Substitutions in a minibinder against a VOC family protein

The surface covered by this binder was a helix and the neighbouring strand edge of a VOC family protein from Pseudomonadota, along with the loops around them. The binder was a minibinder of 83 residues. Structures and effects on binding alike came from a prediction model, so treat them as plausible estimates rather than measurements.

Target sequence: MNTAPQLAFAGDCRQAFEFYARLMGGVITVMNTFGANEDKALPPGSTAAAPDQVRFAELSLGHSVLRGNDVPPDQHVPMQGFSVSLHIEGANEARRIFEALSEGGTVTTPLAEVDWADRVDLVDRFGMVTDRFGVPWLVLAVKG

Starting binder sequence: GFKAVKDEDGEFFAKEVEKEGNNQRIIAINQDDVGITLEDVERDPELAKEIDKILYEAVKTAKNQEDVKKVKEKLKELHKKFQ

Predicted starting complex, target first:
């Protein structure tokens, strides 16, 4: 039994996952698009998905995965009420990733040294950012 | 081949392979991580061919960050040979 985030995007899931893959050094193990196939039964009021819209995507980081999909823009709601936690070894690597996630996004807590974190013994820095794809991140630098 | 892309977050190489049912596997690697520029690739077709071979094997077999790290090391070593 496993759990993982399933992130719903407004049409840019592929772009987001390709960005995460190169930034975090992961691999996209599944990128499933609707393709040119017609949906035989659509819910009332639904628009047919464009062929390049993502039905299901999975990014592997090894011990964890991110999952995602696109939804029609008229059905999309903002990702809120949660964060995706990143635990990154080393302050320099954490800063590099945090800065990349910040481009075109909104920093809600600047990445800075913490005076409260001793729960995992090795937390050095903490920051929060919602990236340009609307994904809310919680970044934890683990001391080297 | 592979794609050489420039967007607002930088320059990267991407390789994808199709699987059954409109599924793709994708690997994407920042050019800065391996020190190979778009200009290097444009100037040397043999380098581009070797990059494509490495990325093709990687996209079929890589499973995690450790595998991607090994791919990056292979690309760095390849670049040294072509300098």
């Amino acid at each position: 039994m496993n759990t993982a985030p399933q992130l719903a995007f407004a049409g840019d899931c592929r772009q987001a996952f390709e960005f995460y893959a190169r930034l975090m050094g992961g691999v996209i193990t599944v990128m499933n698009t609707f393709g040119a196939n017609e949906d035989k039964a659509l819910p009332p009021g639904s628009t047919a998905a464009a062929p390049d819209q993502v039905r299901f995507a999975e990014l592997s980081l090894g011990h964890s995965v991110l999952r995602g999909n696109d939804v029609p823009p008229d059905q999309h709601v903002p990702m809120q009420g949660f964060s995706v936690s990143l635990h990154i070894e080393g302050a320099n690597e954490a800063r590099r990733i945090f800065e990349a996630l910040s481009e075109g996004g909104t920093v809600t807590t600047p990445l800075a040294e913490v005076d409260w974190a001793d729960r995992v013994d090795l937390v050095d820095r903490f920051g929060m950012v919602t990236d340009r794809f609307g994904v809310p991140w919680l970044v934890l630098a683990v001391k080297g | 081949g592979f794609k050489a892309v420039k967007d607002e977050d930088g320059e990267f190489f991407a390789k994808e392979v199709e699987k059954e049912g409109n599924n793709q596997r994708i690997i994407a690697i920042n050019q800065d991580d391996v020190g190979i520029t778009l200009e290097d690739v444009e100037r040397d077709p043999e380098l581009a061919k070797e990059i494509d071979k490495i990325l093709y094997e990687a996209v079929k077999t890589a499973k995690n960050q450790e595998d991607v790290k090994k791919v990056k090391e292979k690309l760095k070593e390849l670049h040294k040979k072509f300098q």

In the starting model, the binder's third strand ran alongside the target's, with backbone hydrogen bonds from binder Q24 to target M31 and from binder I26 to target I28. Binder D9, F12 and N30 gathered around R22 on the target helix, and the binder's third helix lay near target G25 and L61. Each trial made one substitution in the reference, meaning the best design up to that point, and was compared with it.

1. N22Y gave a poorer predicted binder. Binder N22, in the loop before the third strand, had only grazed target M31 through F34, whereas the tyrosine packed against target A36. The added contact evidently did not pay, perhaps because asparagine suits the backbone shape of this loop better than a bulky aromatic does. The starting design remained the reference.

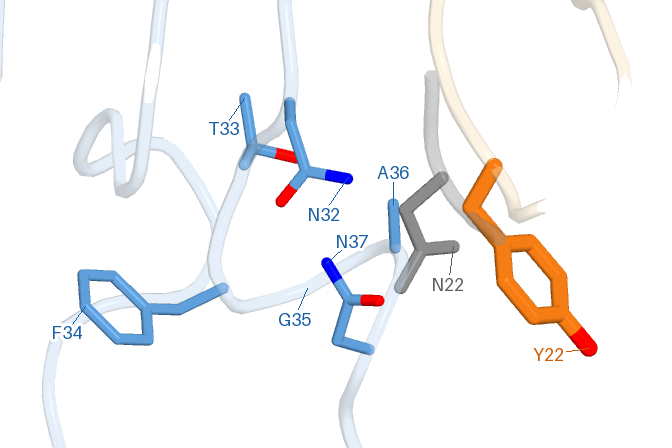
N22Y beside target N32 through N37, with the old side chain in gray, the new one in orange and the target's residues in blue. Each close-up shows one of several predicted models, with close polar atoms joined by dashes; the text follows the consensus of the predictions, so the two can differ.

2. I29N was predicted to destabilize the complex severely, and was dropped. Binder I29, on the third strand, had made only glancing contact with target R22, yet with asparagine there the model could not place the binder with confidence. So slight a contact does not explain the result. Isoleucine favors strands and packs well in protein cores, so it may have been supporting the binder's own fold.

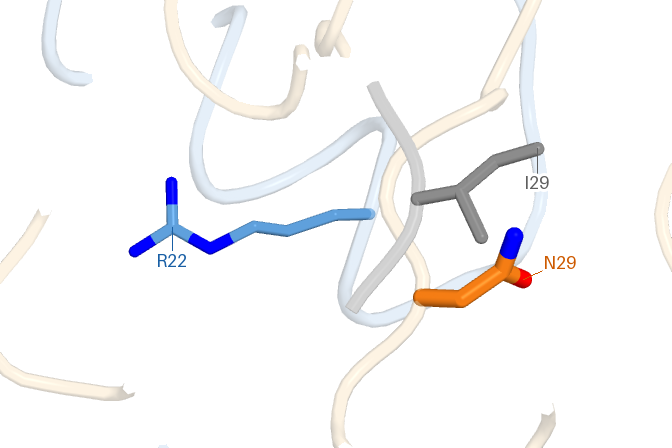
I29N near target R22, with the variant laid onto the earlier design's pose.

3. V68A underperformed in silico and was not kept. Valine and alanine both packed on target G25 from the binder's third helix, and binder N64 picked up a contact with target G62. The list of partners therefore does not account for the loss. A likely reading is that alanine's lone methyl group covered less of the target's surface than valine had.

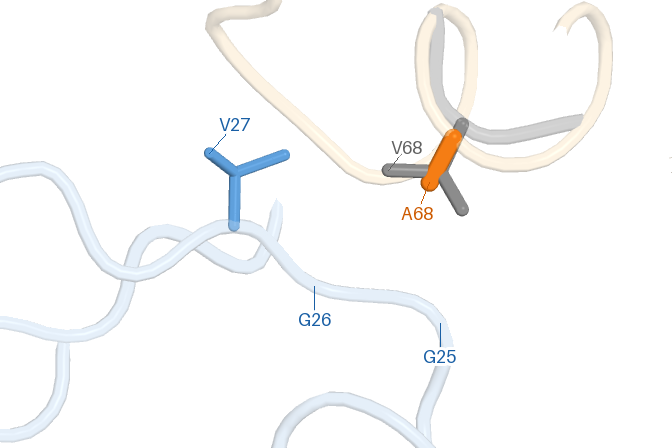
V68A with target G25, G26 and V27.

4. A28F was predicted to strengthen binding. Binder A28, on the third strand, had scarcely reached E18, A21 and R22 on the target helix, and the phenylalanine packed on all of them. Glutamate and arginine have nonpolar stems, which together with alanine can make a good bed for a ring. Elsewhere, binder D7 gained packing on target R22, and binder N64 on target G62. Binder D9 and E16 lost their salt bridges to target R132 and R14, respectively, and binder N30 lost its hydrogen bond to target R22. The packing apparently outweighed those losses, and this design became the reference.

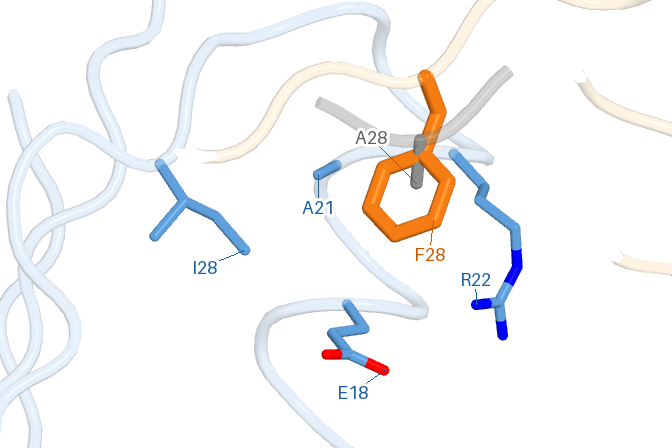
A28F with target E18, A21, R22 and I28.

5. N22D was predicted to weaken binding. In the new reference, binder N22 made a backbone-to-backbone hydrogen bond with target T33 and packed on target A36. The aspartate instead had a backbone hydrogen bond to target N32, packed on target N37 and formed a salt bridge with target K40. Binder E16 also regained its bridge to target R14, and binder N23 bonded to target N32. These polar gains seemingly could not make up for a differently seated loop, so the asparagine stayed.

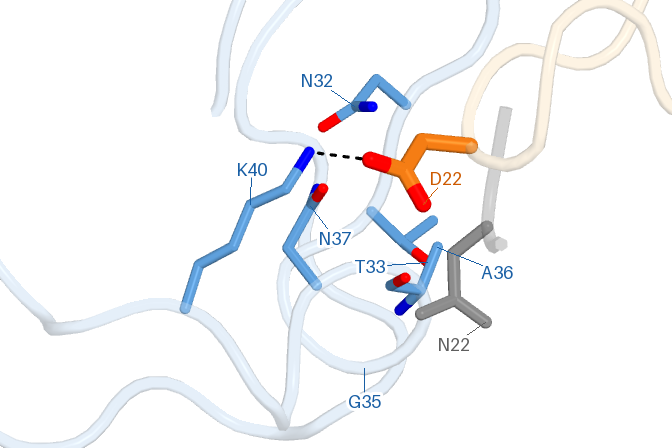
N22D with target N32, T33, A36, N37 and K40.

6. With Q24E, predicted binding was essentially unchanged. On the binder's third strand, glutamine's hydrogen bond to target R14 became a salt bridge, while the backbone pairing with target M31 persisted. A charged group costs more to strip of water than a neutral one, which may have cancelled the added attraction. The reference kept Q24.

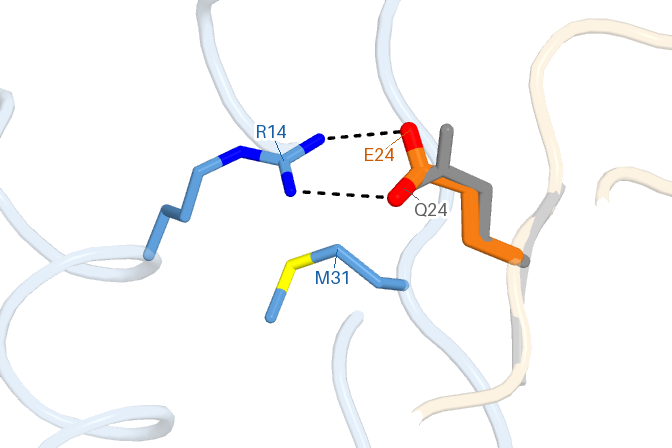
Q24E with target R14 and M31.

7. F12Y made the design a poorer predicted binder, and it was set aside. Both rings packed on target R22 from the binder's second strand, but with tyrosine, binder D7 no longer packed on that arginine and binder I27 came away from target V27. This suggests a close fit in which even an added hydroxyl could unsettle nearby contacts.

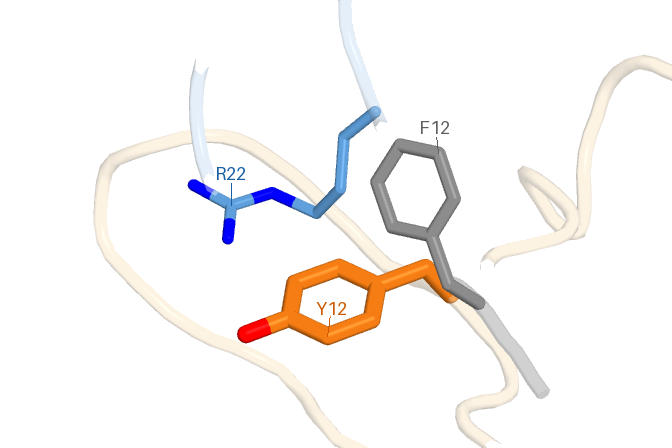
F12Y against target R22.

8. I26A underperformed the reference by a wide margin in silico. Alanine kept both the backbone hydrogen bond and some packing with target I28, in the middle of the paired strands. Further off, binder D7 lost its hold on target R22 and binder E8 its salt bridge to target R132, while binder D9 bridged to both arginines and packed on target F19. The likeliest cause was the loss of nonpolar bulk and of isoleucine's preference for strands, which backbone bonding alone could not replace. I26 was retained.

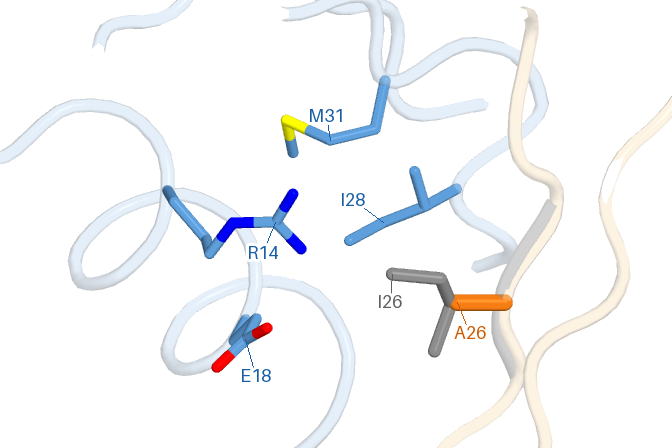
I26A with target R14, E18, I28 and M31.

9. N22V was predicted to destabilize the complex and was discarded. The binder loop lost its backbone pairing with target T33 and its packing on target A36. Valine made a backbone hydrogen bond to target N32 instead, and binder N23 also bonded to that residue. With aromatic, acidic and branched replacements all faring worse, the common thread seemed to be the loss of asparagine's particular fit to this loop.

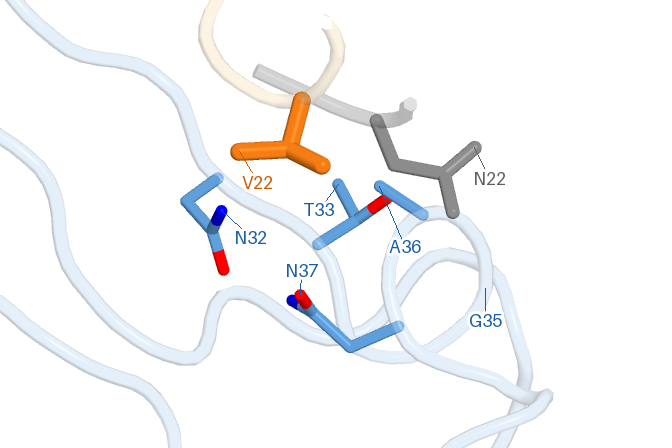
N22V with target N32, T33, G35, A36 and N37.

10. E8D was neither a better nor a poorer predicted binder, and the reference stood. Binder E8, in a loop, formed a salt bridge with target R132 while lying near the like charge of target E103. The shorter aspartate lost the bridge and remained near target E103. That this made no appreciable difference suggests the bridge contributed little.

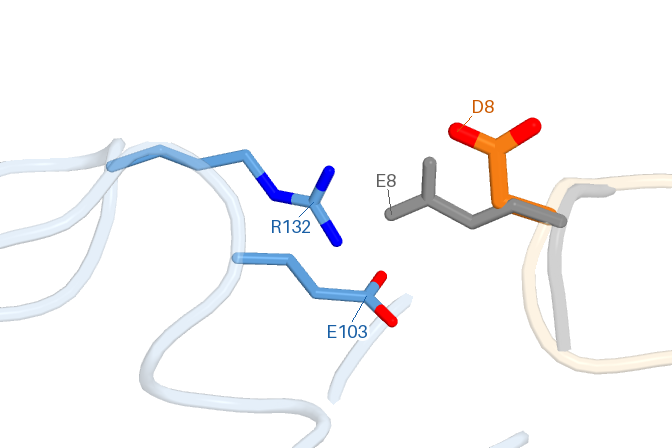
E8D with target E103 and R132.

11. V68L outperformed the reference in silico. By this stage, binder V68 only brushed target G25, G26 and V27, and the longer leucine reached far enough to pack on target V27. Binder N23 also gained a hydrogen bond and packing with target N32. Alongside trial 3, this suggests that nonpolar reach mattered here, since alanine did worse than valine and leucine did better. Leucine is also more at home in a helix than valine. The design with both A28F and V68L became the reference.

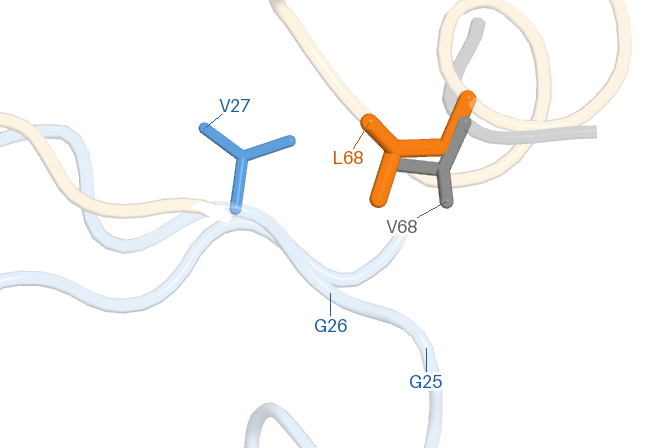
V68L with target G25, G26 and V27.

12. Q24E, now on top of V68L, again left the predicted stability of the complex about where it was. As in trial 6, the binder side chain swapped a hydrogen bond for a salt bridge with target R14, and the backbone stayed paired with target M31. Either polar partner appeared to satisfy the arginine, and the substitution was not adopted.

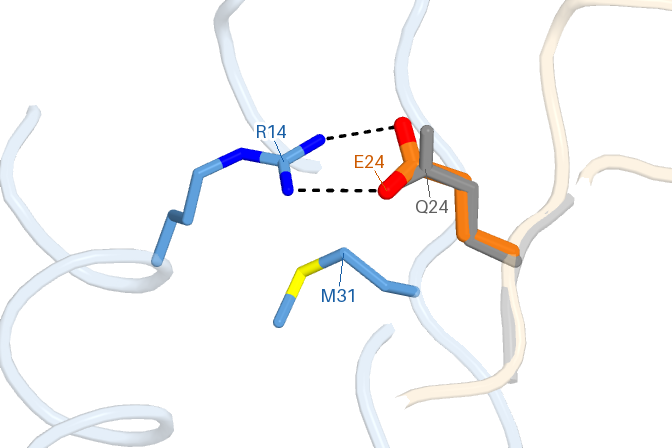
Q24E in the V68L background, with target R14 and M31.

13. F28Y performed on a par with the reference in silico. Tyrosine packed on target E18, A21 and R22 just as phenylalanine had, implying that the ring did the work and the hydroxyl was merely tolerated. The same substitution had been costly at binder position 12, so two rings touching one arginine need not have the same freedom. F28 stayed.

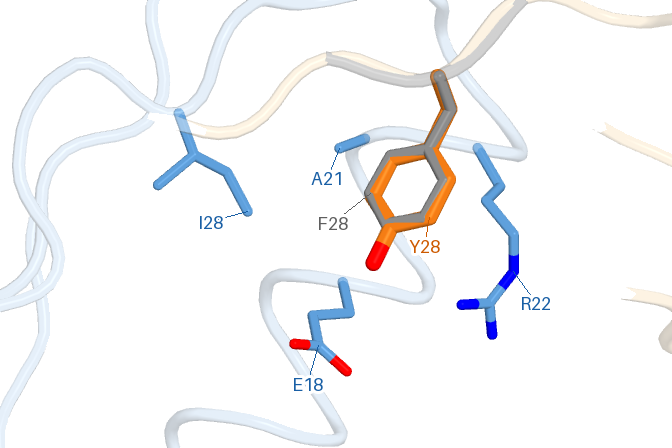
F28Y with target E18, A21, R22 and I28.

14. F12L was predicted to weaken binding sharply and was rejected. Leucine still packed on target R22, and the only other change was that binder Q65 moved its packing from target L61 to G25. These contacts hardly explain so large a drop. A flat ring can engage arginine's charged group in a way leucine cannot, and it may also fit the binder's own structure better. Taken with trial 7, this pointed to a need for phenylalanine in particular.

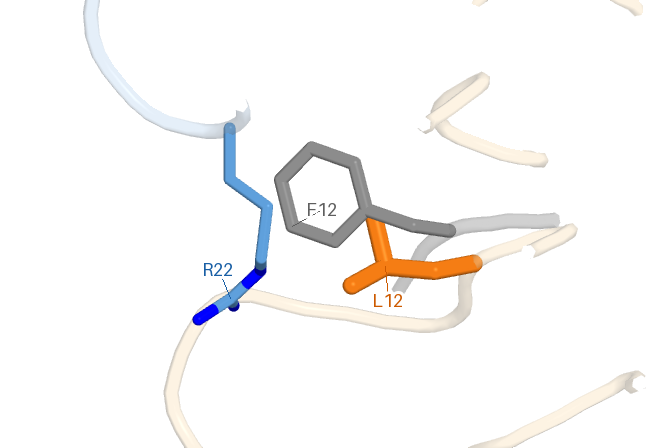
F12L against target R22.

15. E42K had no clear effect on predicted binding. This position lay in the binder's first helix, and neither glutamate nor lysine made lasting contact with the target. A charge reversal away from the interface would be expected to matter little, and it was not carried forward.

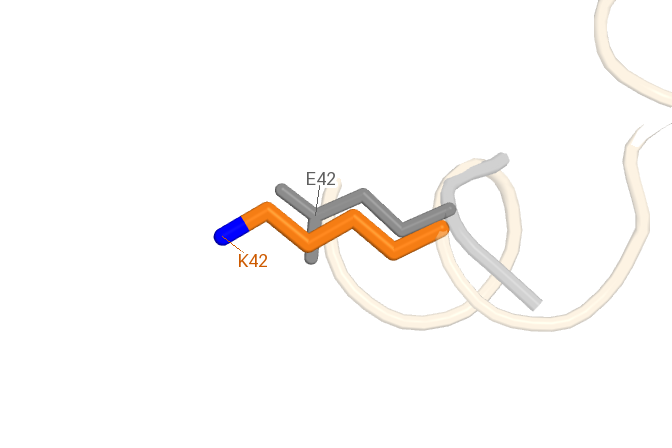
E42K, with no target residue close enough to be drawn.

16. D9E was predicted to leave the complex about as stable as before. Binder D9, in a loop, had sat near the like charge of target E103, whereas the longer glutamate packed on target L23 and formed a salt bridge with target R96. Meanwhile, binder G21 and N23 lost their contacts with target N32. The gains and losses may have offset each other, and the reference kept D9.

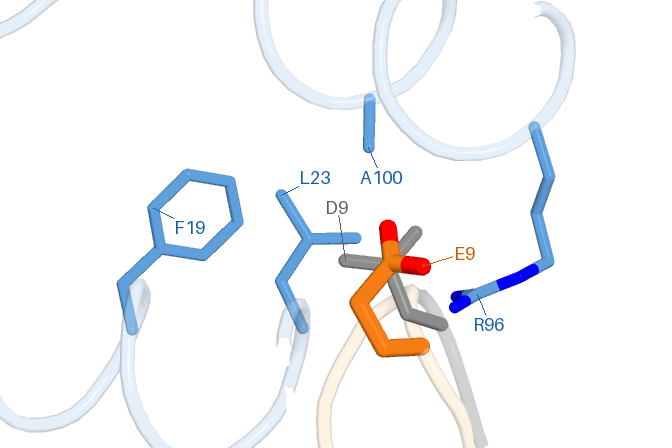
D9E with target F19, L23, R96 and A100.

17. N22D, this time with V68L present, was once more a poorer predicted binder. The aspartate packed on target A36 but lacked the backbone pairing with target T33, and binder G21 lost its backbone hydrogen bond to target N32. Binder Q65 gained packing on target G25, and binder E16 bridged to target R14, though close to the like charge of target E18. A disturbed loop was again the plausible cause, and N22 remained.

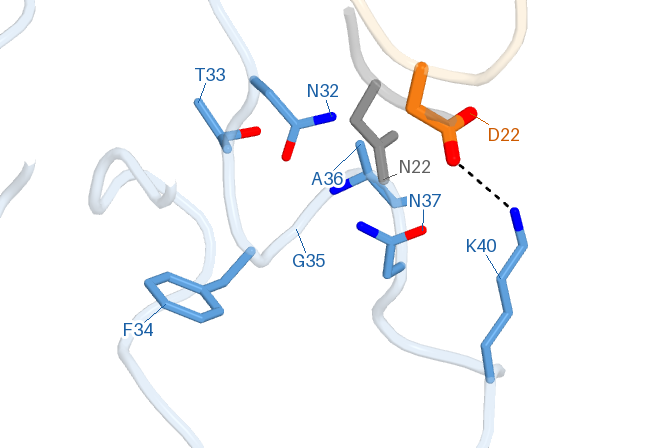
N22D in the V68L background, with target N32 through N37 and K40.

18. N23F underperformed in silico and was left out. Binder N23, at the start of the third strand, had hydrogen-bonded to and packed on target N32. The ring packed on target V30 and N32 but could not supply that hydrogen bond. Next door, binder N22 traded its backbone pairing with target T33 for a bond to target N32. Binder E16 gained a salt bridge to target R14 and binder Q65 packed on target G25, but the lost polar fit apparently counted for more.

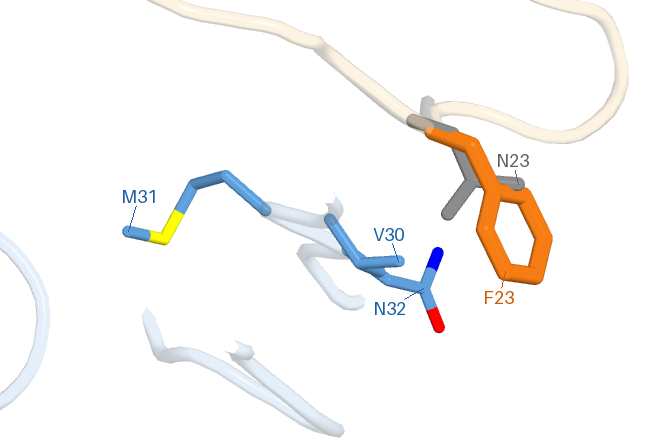
N23F with target V30, M31 and N32.

The best design overall was the one from trial 11, carrying A28F and V68L. It was a far better predicted binder than the starting design, and its interface was modelled with confidence.

Final binder sequence: GFKAVKDEDGEFFAKEVEKEGNNQRIIFINQDDVGITLEDVERDPELAKEIDKILYEAVKTAKNQEDLKKVKEKLKELHKKFQ

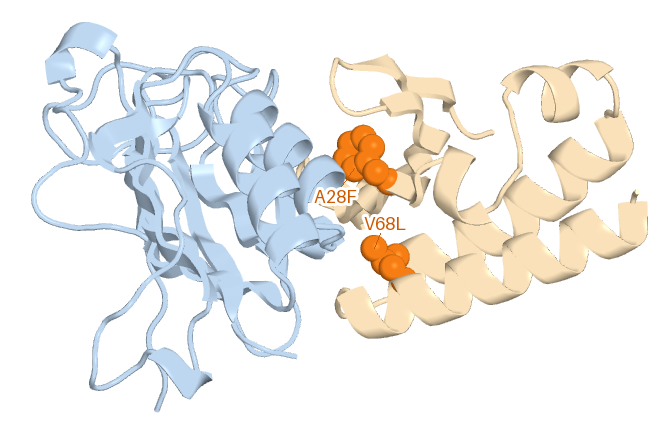
The whole final complex, with the target in pale blue, the binder in pale orange and the side chains that differ from the start, F28 and L68, as orange spheres.

For this target, the predictions favored a binder strand paired with the exposed strand edge at target I28 and M31, backed by close side-chain packing. That meant a substantial nonpolar residue such as isoleucine at binder position 26, and an aromatic ring at 28, either phenylalanine or tyrosine, lying on target E18, A21 and R22. They also favored phenylalanine at binder position 12 against target R22, and leucine at 68 to reach target V27. Near target N32 and T33, asparagine was preferred at both binder positions 22 and 23, while binder position 24 accepted glutamine or glutamate opposite target R14.

The changes to avoid, on these predictions, were shrinking binder position 26 or 68, replacing F12 even with a similar residue, putting asparagine in place of I29, and disturbing the loop that paired with target T33. Added salt bridges brought no clear predicted benefit. The improvements came from lengthening small nonpolar side chains that had fallen just short of the target.